The surface this binder covers is a stretch of strands and loops, with a helix alongside, on an aminopeptidase N-like N-terminal domain-containing protein from Ancylostoma. Every structure and binding outcome here is computed rather than measured.

Target: MTFDGSVVMPVHFKKRTSVITLNALNLKILELKLTNLLQLPVKVVETKYNNETQQLAIHLAQEPPVGTVMTLSIKYTGLINRYQDGGLFYTYYMDLNREVHWMVATQMESFAARAVFPCMDEPAYKAVRYPWIKLS

Starting binder, a 63-residue minibinder: ERLIPFGQTVPIGGEPRYFVVKLPPQKKSPPELRQVSKDTLEIRLDDGRLYLFDTKTRELRPL

Predicted structure:
Amino acid sequence: MTFDGSVVMPVHFKKRTSVITLNALNLKILELKLTNLLQLPVKVVETKYNNETQQLAIHLAQEPPVGTVMTLSIKYTGLINRYQDGGLFYTYYMDLNREVHWMVATQMESFAARAVFPCMDEPAYKAVRYPWIKLS
Amino acid sequence: ERLIPFGQTVPIGGEPRYFVVKLPPQKKSPPELRQVSKDTLEIRLDDGRLYLFDTKTRELRPL
């Protein structure tokens, strides 16, 4: 079972680089848009995923100046699994008639978050912000 | 005690709703949820602690 996700995040270029690196696990990227502070498109030349490091690398055409801030918008799909697998998982609640109903839940911790949305692995991102998620 | 967000979709009385509840961390299993009235869920943690959650006011209180 899958879910549809959407996230918008600021990207701060604090070092000279032409690559934005995010953590992601079992996410399929459907759409990726990068805009500058004038809300103009910034060209992305390619994206690559490294399965061993769980890193999504977004390559820009040119290295932006240090101090540049951009807005990264990603639409994606992800997996709904069991609790022990992290991310979004199946669980149940019991209603007033003592009938059991399935539902989807998540518990956001550092390693679980990368299975729910693409995120940066730095300490400044320990505070969890929920992406827009639609269940099918 | 450290709290972590726990988000879920719960179809109570009609349309599914998404809400976020900050709970103590679970170690072994997800919390168990039981509806105890139209707008109230009982939440049982994996260590047996119980909470009542009001889905309209989004208030959480221990039992």

Each variant is built on the incumbent, the best design so far, and compared with it. Replacements are always in the binder, and residues numbered 83 or higher are always the target's.

Suppose Y18→N/L33→F is made in the binder's second and third strands. The starting design has no reliable pose, so neither residue has known partners. Is this an upgrade?

Result: No, a predicted downgrade. The variant also lacks a reliable pose, leaving no contacts to explain the decline.

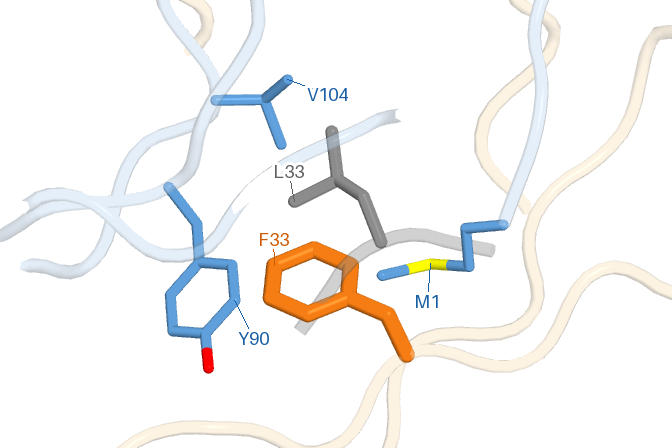
L33→F near target M1, Y90 and V104, with the old side chain gray, the new one orange and target residues blue. Each close-up shows one of several predicted models, with close polar atoms joined by dashes; the text goes by what most predictions agree on, which may be fewer bonds.

Does Y18→F/R34→Q, in the same two unplaced strands, leave binding intact?

Result: No, it impairs predicted binding. A hydroxyl and a positive charge are gone, but without a dependable pose their roles cannot be read.

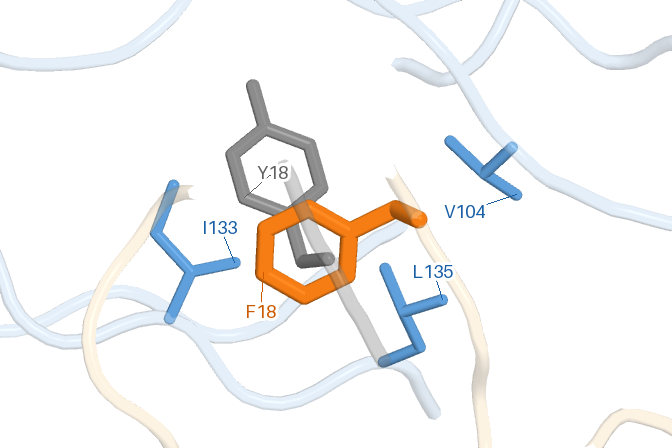
Y18→F near target V104, I133 and L135.

Would P5→N/G7→L, in the first strand, where contacts are likewise unknown, be a gain or a loss?

Result: A predicted gain, and this variant becomes the incumbent. A pose emerges in which N5 and L7 form backbone hydrogen bonds with target T106 and V104, and L7 rests against V104 and I133. Leucine favors strands more than glycine does and can bury hydrophobic surface, which may help, though asparagine could contribute too.

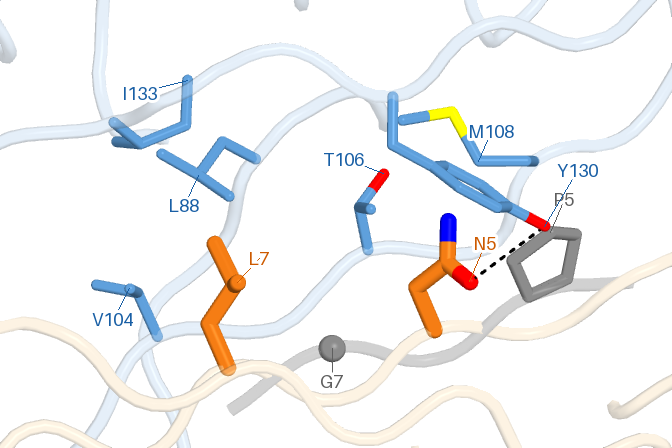
G7→L and P5→N among target L88, V104, T106, M108, Y130 and I133.

Y18 now lies against target W132 and I133 and hydrogen-bonds to the backbone of P131 and I133, while third-strand R34 touches M94. Is Y18→V/R34→P cause for worry?

Result: Yes, binding is predicted to worsen sharply, and no reliable pose remains. Valine cannot make tyrosine's side-chain hydrogen bonds, and proline may distort the third strand. Either could be responsible.

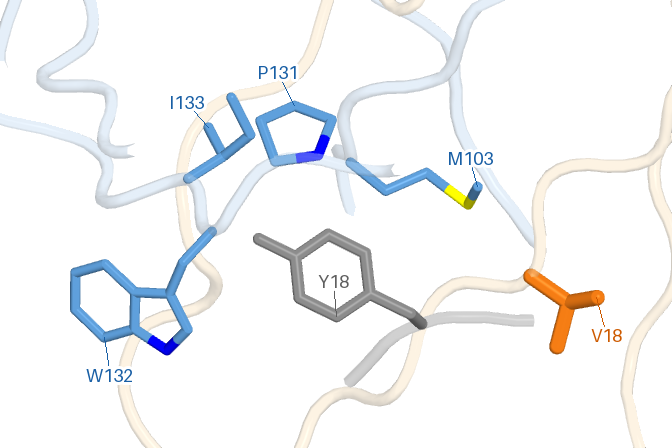
Y18→V near target M103, P131, W132 and I133.

Does L3→N/P16→V/Q26→S/K28→Y weaken the interaction? All four sit in loops: L3 and Q26 make backbone hydrogen bonds to target M108 and Y83, while P16 grazes I133 and K28 grazes Y83.

Result: No, the modelled interaction is essentially unaffected, and the incumbent stays. The new residues keep those contacts, and Y18 trades W132 for Y130. Backbone bonds and glancing contacts probably ask little of a side chain.

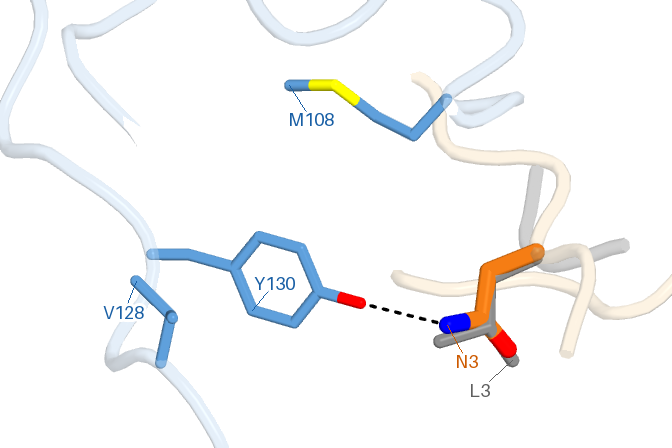
L3→N near target M108, V128 and Y130.

Suppose the replacements are Y18→N/P30→V/K38→Y. Y18 holds target P131, W132 and I133, loop residue P30 lies against Y83 and F89, and loop residue K38 brushes L96. Is this an upgrade?

Result: No, a large predicted downgrade, with no trustworthy pose. Losing proline's fit against two aromatic rings may matter, but the three effects cannot be separated.

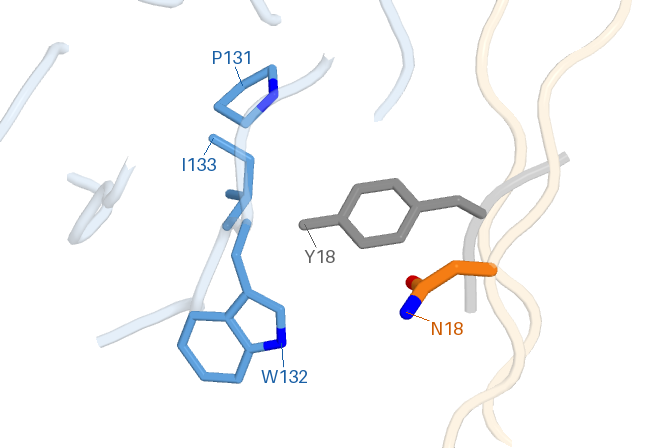
Y18→N near target P131, W132 and I133.

Does L3→T/L7→F leave binding intact? L3 bonds to the backbone of target M108, and L7 bonds to V104 while touching V104 and I133.

Result: Yes, predicted binding is essentially untouched, so the incumbent stands. Both backbone bonds survive, and F7 adds L88, A105 and T106 to its neighbors. F6 reaches A105, but Y18 stops packing against W132 and I133, so gains and losses may cancel.

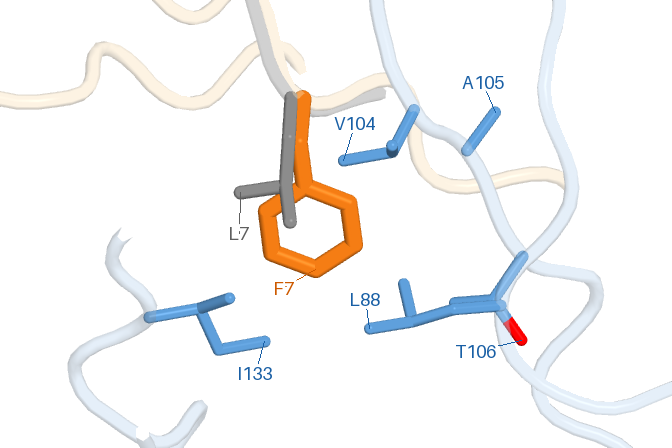
L7→F among target L88, V104, A105, T106 and I133.

Would N5→P/Q8→F/Y18→N be a gain or a loss? In the first strand, N5 pairs with the backbone of target T106 and Q8 touches Y93. Y18 still holds P131, W132 and I133.

Result: A large predicted gain, giving a new incumbent. The first strand slides two residues along the target: P5 bonds to the M108 backbone and rests on M108 and Y130, while L7 pairs with T106 instead of V104. F8 covers M103 and A105, I4 reaches E109, and F6 reaches Q107. N18 still touches W132 and I133 and bonds to the I133 backbone.

The new alignment plausibly matches hydrophobic side chains to hydrophobic partners better, though no single replacement can be credited. Y18→N also appeared in two losing variants, a reminder that a replacement's fate depends on its companions.

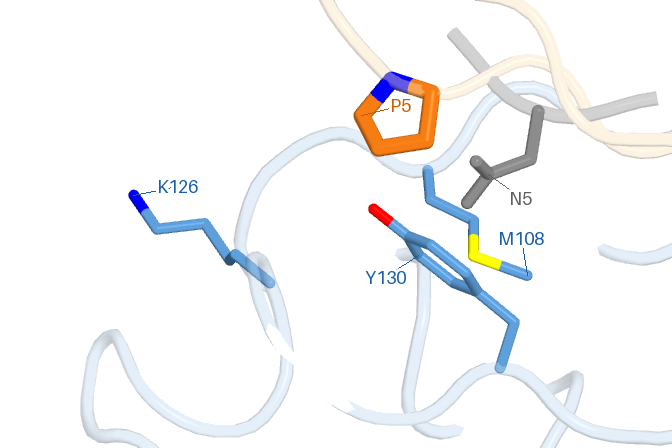
N5→P near target M108, K126 and Y130.

Is P5→Y/L7→Y/F8→M cause for worry? Along this strand, P5 touches target M108 and Y130, L7 touches T106, M108 and P131, and F8 covers M103 and A105.

Result: Yes, binding is predicted to worsen greatly. The strand's backbone bonds persist and M8 keeps the same partners, but Y5 loses proline's packing and Y7 turns to M108 and Y130. N18 loses W132 and its bond to I133. Two bulky tyrosines may fit this stretch poorly.

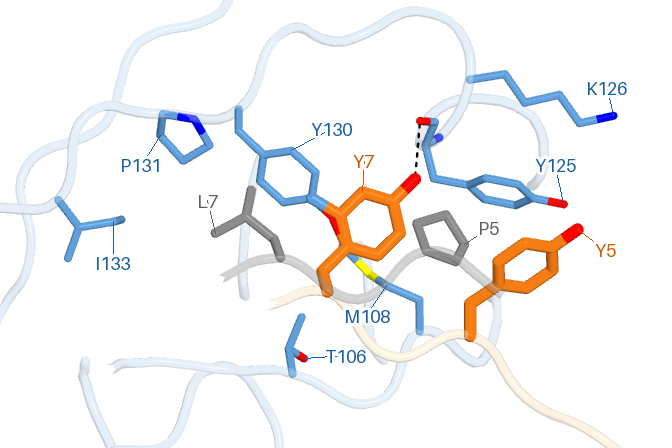
L7→Y and P5→Y near target T106, M108, Y130, P131 and I133.

Does T9→V/P11→A/P25→D/L33→F weaken the interaction? First-strand T9 pairs with and touches target V104. In the loops, P11 rests on Y93 and P25 grazes Q107 and E109. Third-strand L33 touches Y93 and M103 and pairs with M94.

Result: No, the modelled interaction tightens, and this variant takes over as incumbent. V9 keeps V104 and adds I133 and L135, a greasy cluster that should suit valine better than threonine. A11 makes a backbone hydrogen bond to Y93, and F33 keeps leucine's partners. D25 hydrogen-bonds to Q107, though it sits near the like-charged E109. Elsewhere, L7 gains I133 and Q35 gains Y93, while R34 leaves M94. The credit belongs to the set as a whole.

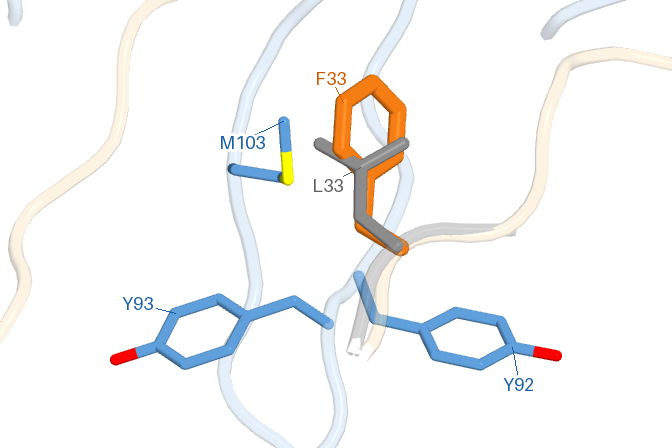
L33→F beside target Y92, Y93 and M103.

Suppose L7→A/F33→L is made, where L7 packs against target T106, P131 and I133, and F33 against Y93 and M103. Is this an upgrade?

Result: No, a large predicted downgrade. A7 keeps its backbone bond but packs only against M108. F8 loses M103, and V9 loses I133 and L135. L33 keeps the same partners and served in earlier incumbents, so the likelier cause is the space alanine leaves unfilled.

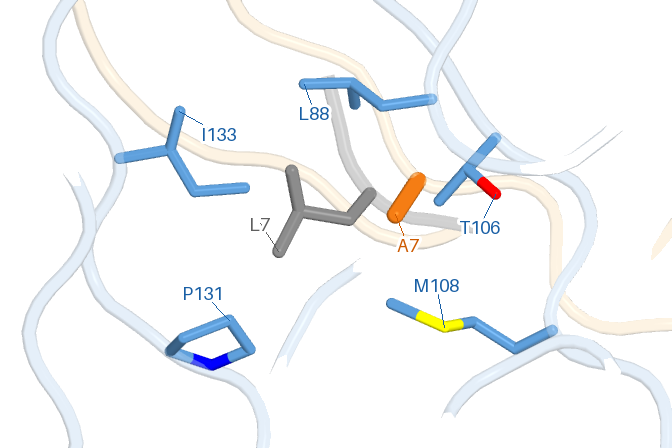
L7→A among target L88, T106, M108, P131 and I133.

Does L7→P/Q26→A/K28→D leave binding intact? L7 contacts target T106, P131 and I133, while in the loop Q26 makes a backbone bond to Q107 and K28 skims Y83.

Result: No, it severely impairs predicted binding. P7 still bonds to T106 and touches T106 and M108, but misses P131 and I133. A26 keeps its bond and adds one to Y83, and D28 stays peripheral. Proline, with a short reach and no backbone NH to donate, is the main suspect.

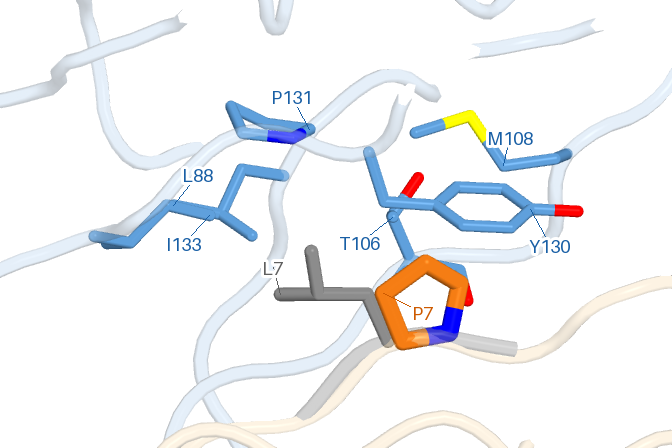
L7→P near target T106, M108, P131 and I133.

Would L7→G/V9→A/A11→P/D25→K be a gain or a loss? L7 and V9 together cover target V104, T106, P131, I133 and L135. A11 bonds to Y93, and D25 bonds to Q107 close to E109.

Result: A large predicted loss. G7 keeps only its backbone bond, A9 merely skims M103 and V104, and N18 lets go of I133. P11 rests on Y93, but I12 no longer does. K25 forms a salt bridge with E109, which apparently cannot make up for the stripped hydrophobic packing.

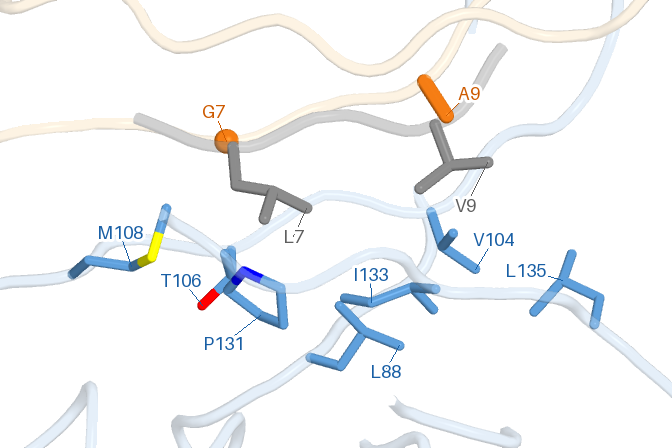
L7→G and V9→A near target V104, T106, P131, I133 and L135.

Is I4→Y/F6→Y cause for worry? In the first strand, I4 touches target Q107 and E109, and F6 lies over A105, T106 and Q107.

Result: Yes, binding is predicted to worsen substantially. Each tyrosine packs only against Q107, L7 loses P131 and I133, and Q26 loses its bond to Q107. Extra bulk at position 4 or a poorly accommodated hydroxyl at position 6 may unseat the strand.

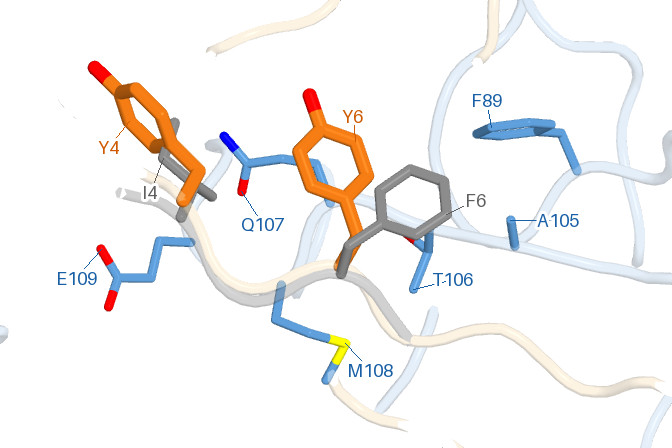
F6→Y and I4→Y near target A105, T106, Q107 and E109.

Does F8→Y/D25→S/K28→E/F33→H weaken the interaction? F8 and F33 share target M103 and also touch A105 and Y93, respectively. D25 bonds to Q107, and K28 grazes Y83.

Result: Yes, it greatly weakens the modelled interaction, and no reliable pose survives. Placing more polar rings around hydrophobic M103 is a plausible cause, but there are no contacts to confirm it.

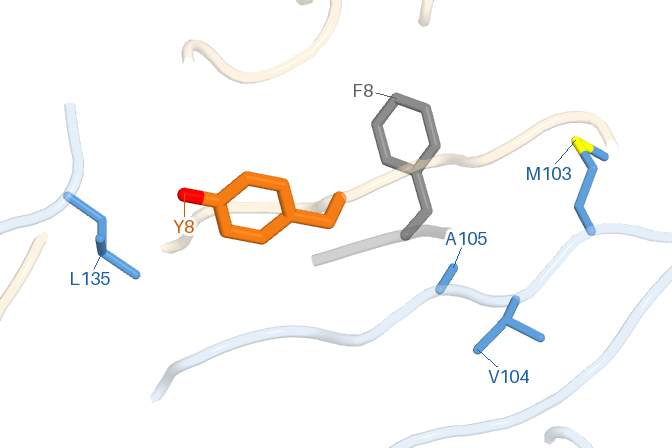
F8→Y near target M103, V104, A105 and L135.

Suppose the replacements are F6→L/S29→R/F33→M. F6 spans target A105 to Q107, loop residue S29 brushes Y83, and F33 touches Y93 and M103. Is this an upgrade?

Result: No, a large predicted downgrade. L6 keeps only Q107, M33 loses M103, and R29 remains marginal. The binder shifts, bringing F8 and P30 onto T91 but pulling P5 off Y130 and L7 off P131 and I133. One or both phenyl rings may supply a shape that greasiness alone cannot replace.

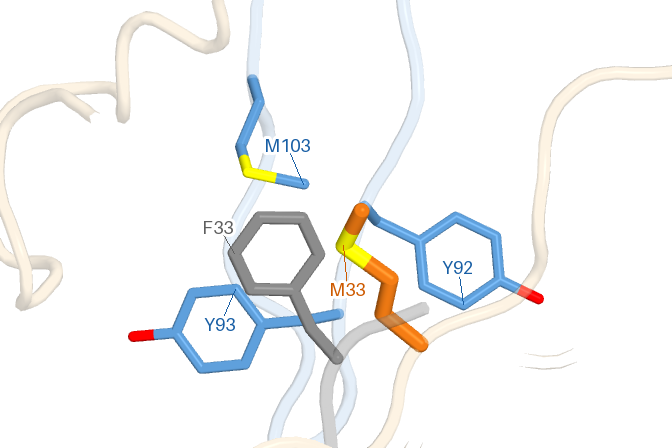
F33→M beside target Y92, Y93 and M103.

Does I4→M/L7→W/S37→A leave binding intact? I4 touches target Q107 and E109, L7 touches T106, P131 and I133, and third-strand S37 grazes L96.

Result: No, it badly impairs predicted binding. M4 keeps only E109, and A37 still grazes L96. W7 spreads across L88, T106, M108, Y130 and I133, yet P5 loses Y130 and V9 loses I133 and L135. The large ring probably makes its contacts at its neighbors' expense.

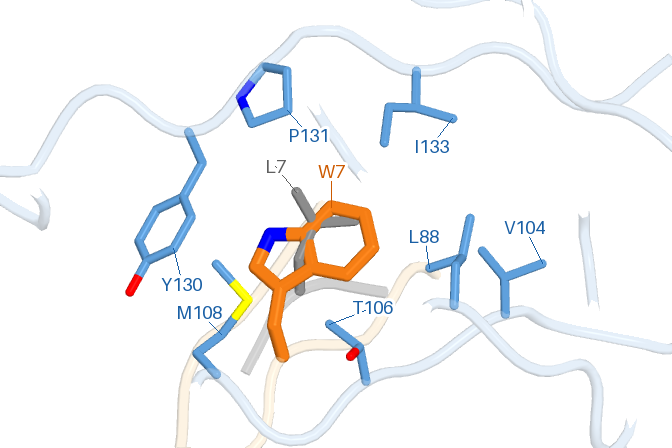
L7→W among target L88, T106, M108, Y130 and I133.

Would F8→A/V20→L/Q26→I/Q35→N be a gain or a loss? F8 covers target M103 and A105, second-strand V20 touches Y130, and Q26 bonds to Q107. Third-strand Q35 touches Y93, D95 and L96 and bonds to the backbone of M94 and L96.

Result: A large predicted loss. A8 only skims its surroundings, and the shorter N35 loses Y93 and the bond to L96. L20 keeps Y130, while I26 moves onto Y83. P5, F6 and L7 each lose a partner. Reduced reach at positions 8 and 35 is a likely, though untested, explanation.

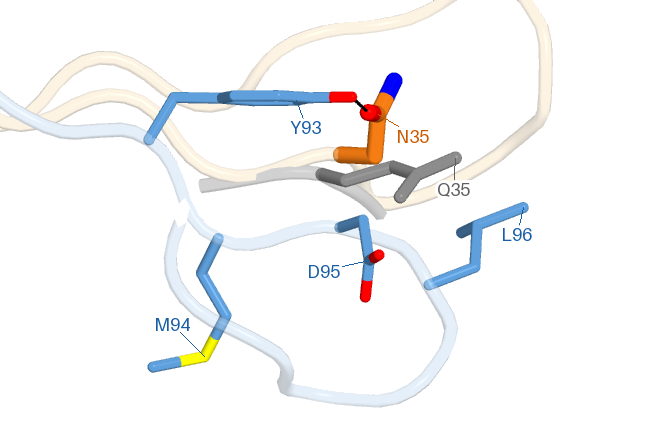
Q35→N beside target Y93, M94, D95 and L96.

The best design overall is the incumbent formed by T9→V/P11→A/P25→D/L33→F, which also carries G7→L, Q8→F and Y18→N, with proline restored at position 5. It has a confidently modelled interface and is predicted to bind far better than the start.

Final binder: ERLIPFLFVVAIGGEPRNFVVKLPDQKKSPPEFRQVSKDTLEIRLDDGRLYLFDTKTRELRPL

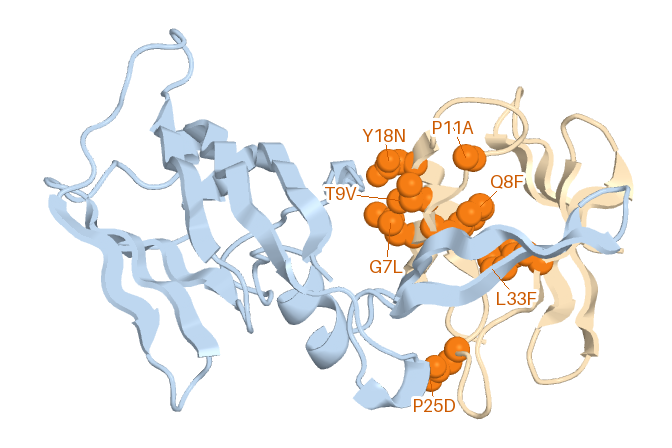
The whole final complex, with the target pale blue, the binder pale orange and side chains that differ from the start as orange spheres.

The predictions favor a binder whose first strand pairs with the target's backbone, with positions 5, 7 and 9 opposite M108, T106 and V104. One face carries compact hydrophobic side chains: P5 against target M108 and Y130, L7 against P131 and I133, and V9 against V104, I133 and L135. The other carries I4 by target Q107 and E109, and phenylalanines at 6 and 8 over A105 and M103.

The third strand adds backbone pairing with target M94, a large hydrophobic residue at 33, preferably phenylalanine, against Y93 and M103, and a glutamine at 35 long enough to bond to L96. Binder N18 and V20 cover target W132, I133 and Y130, P30 meets Y83 and F89, and R2 forms a salt bridge with E109. Binder loop positions 3, 16, 26 and 28 look tolerant, at least in the earlier strand alignment.

Because replacements came in groups, individual preferences remain inferences. Still, the predictions argue against small residues, proline, tyrosine or tryptophan at position 7, against shrinking positions 8 and 9, against tyrosines along the first strand or polar rings beside target M103, and against giving up hydrophobic packing for a salt bridge at the edge.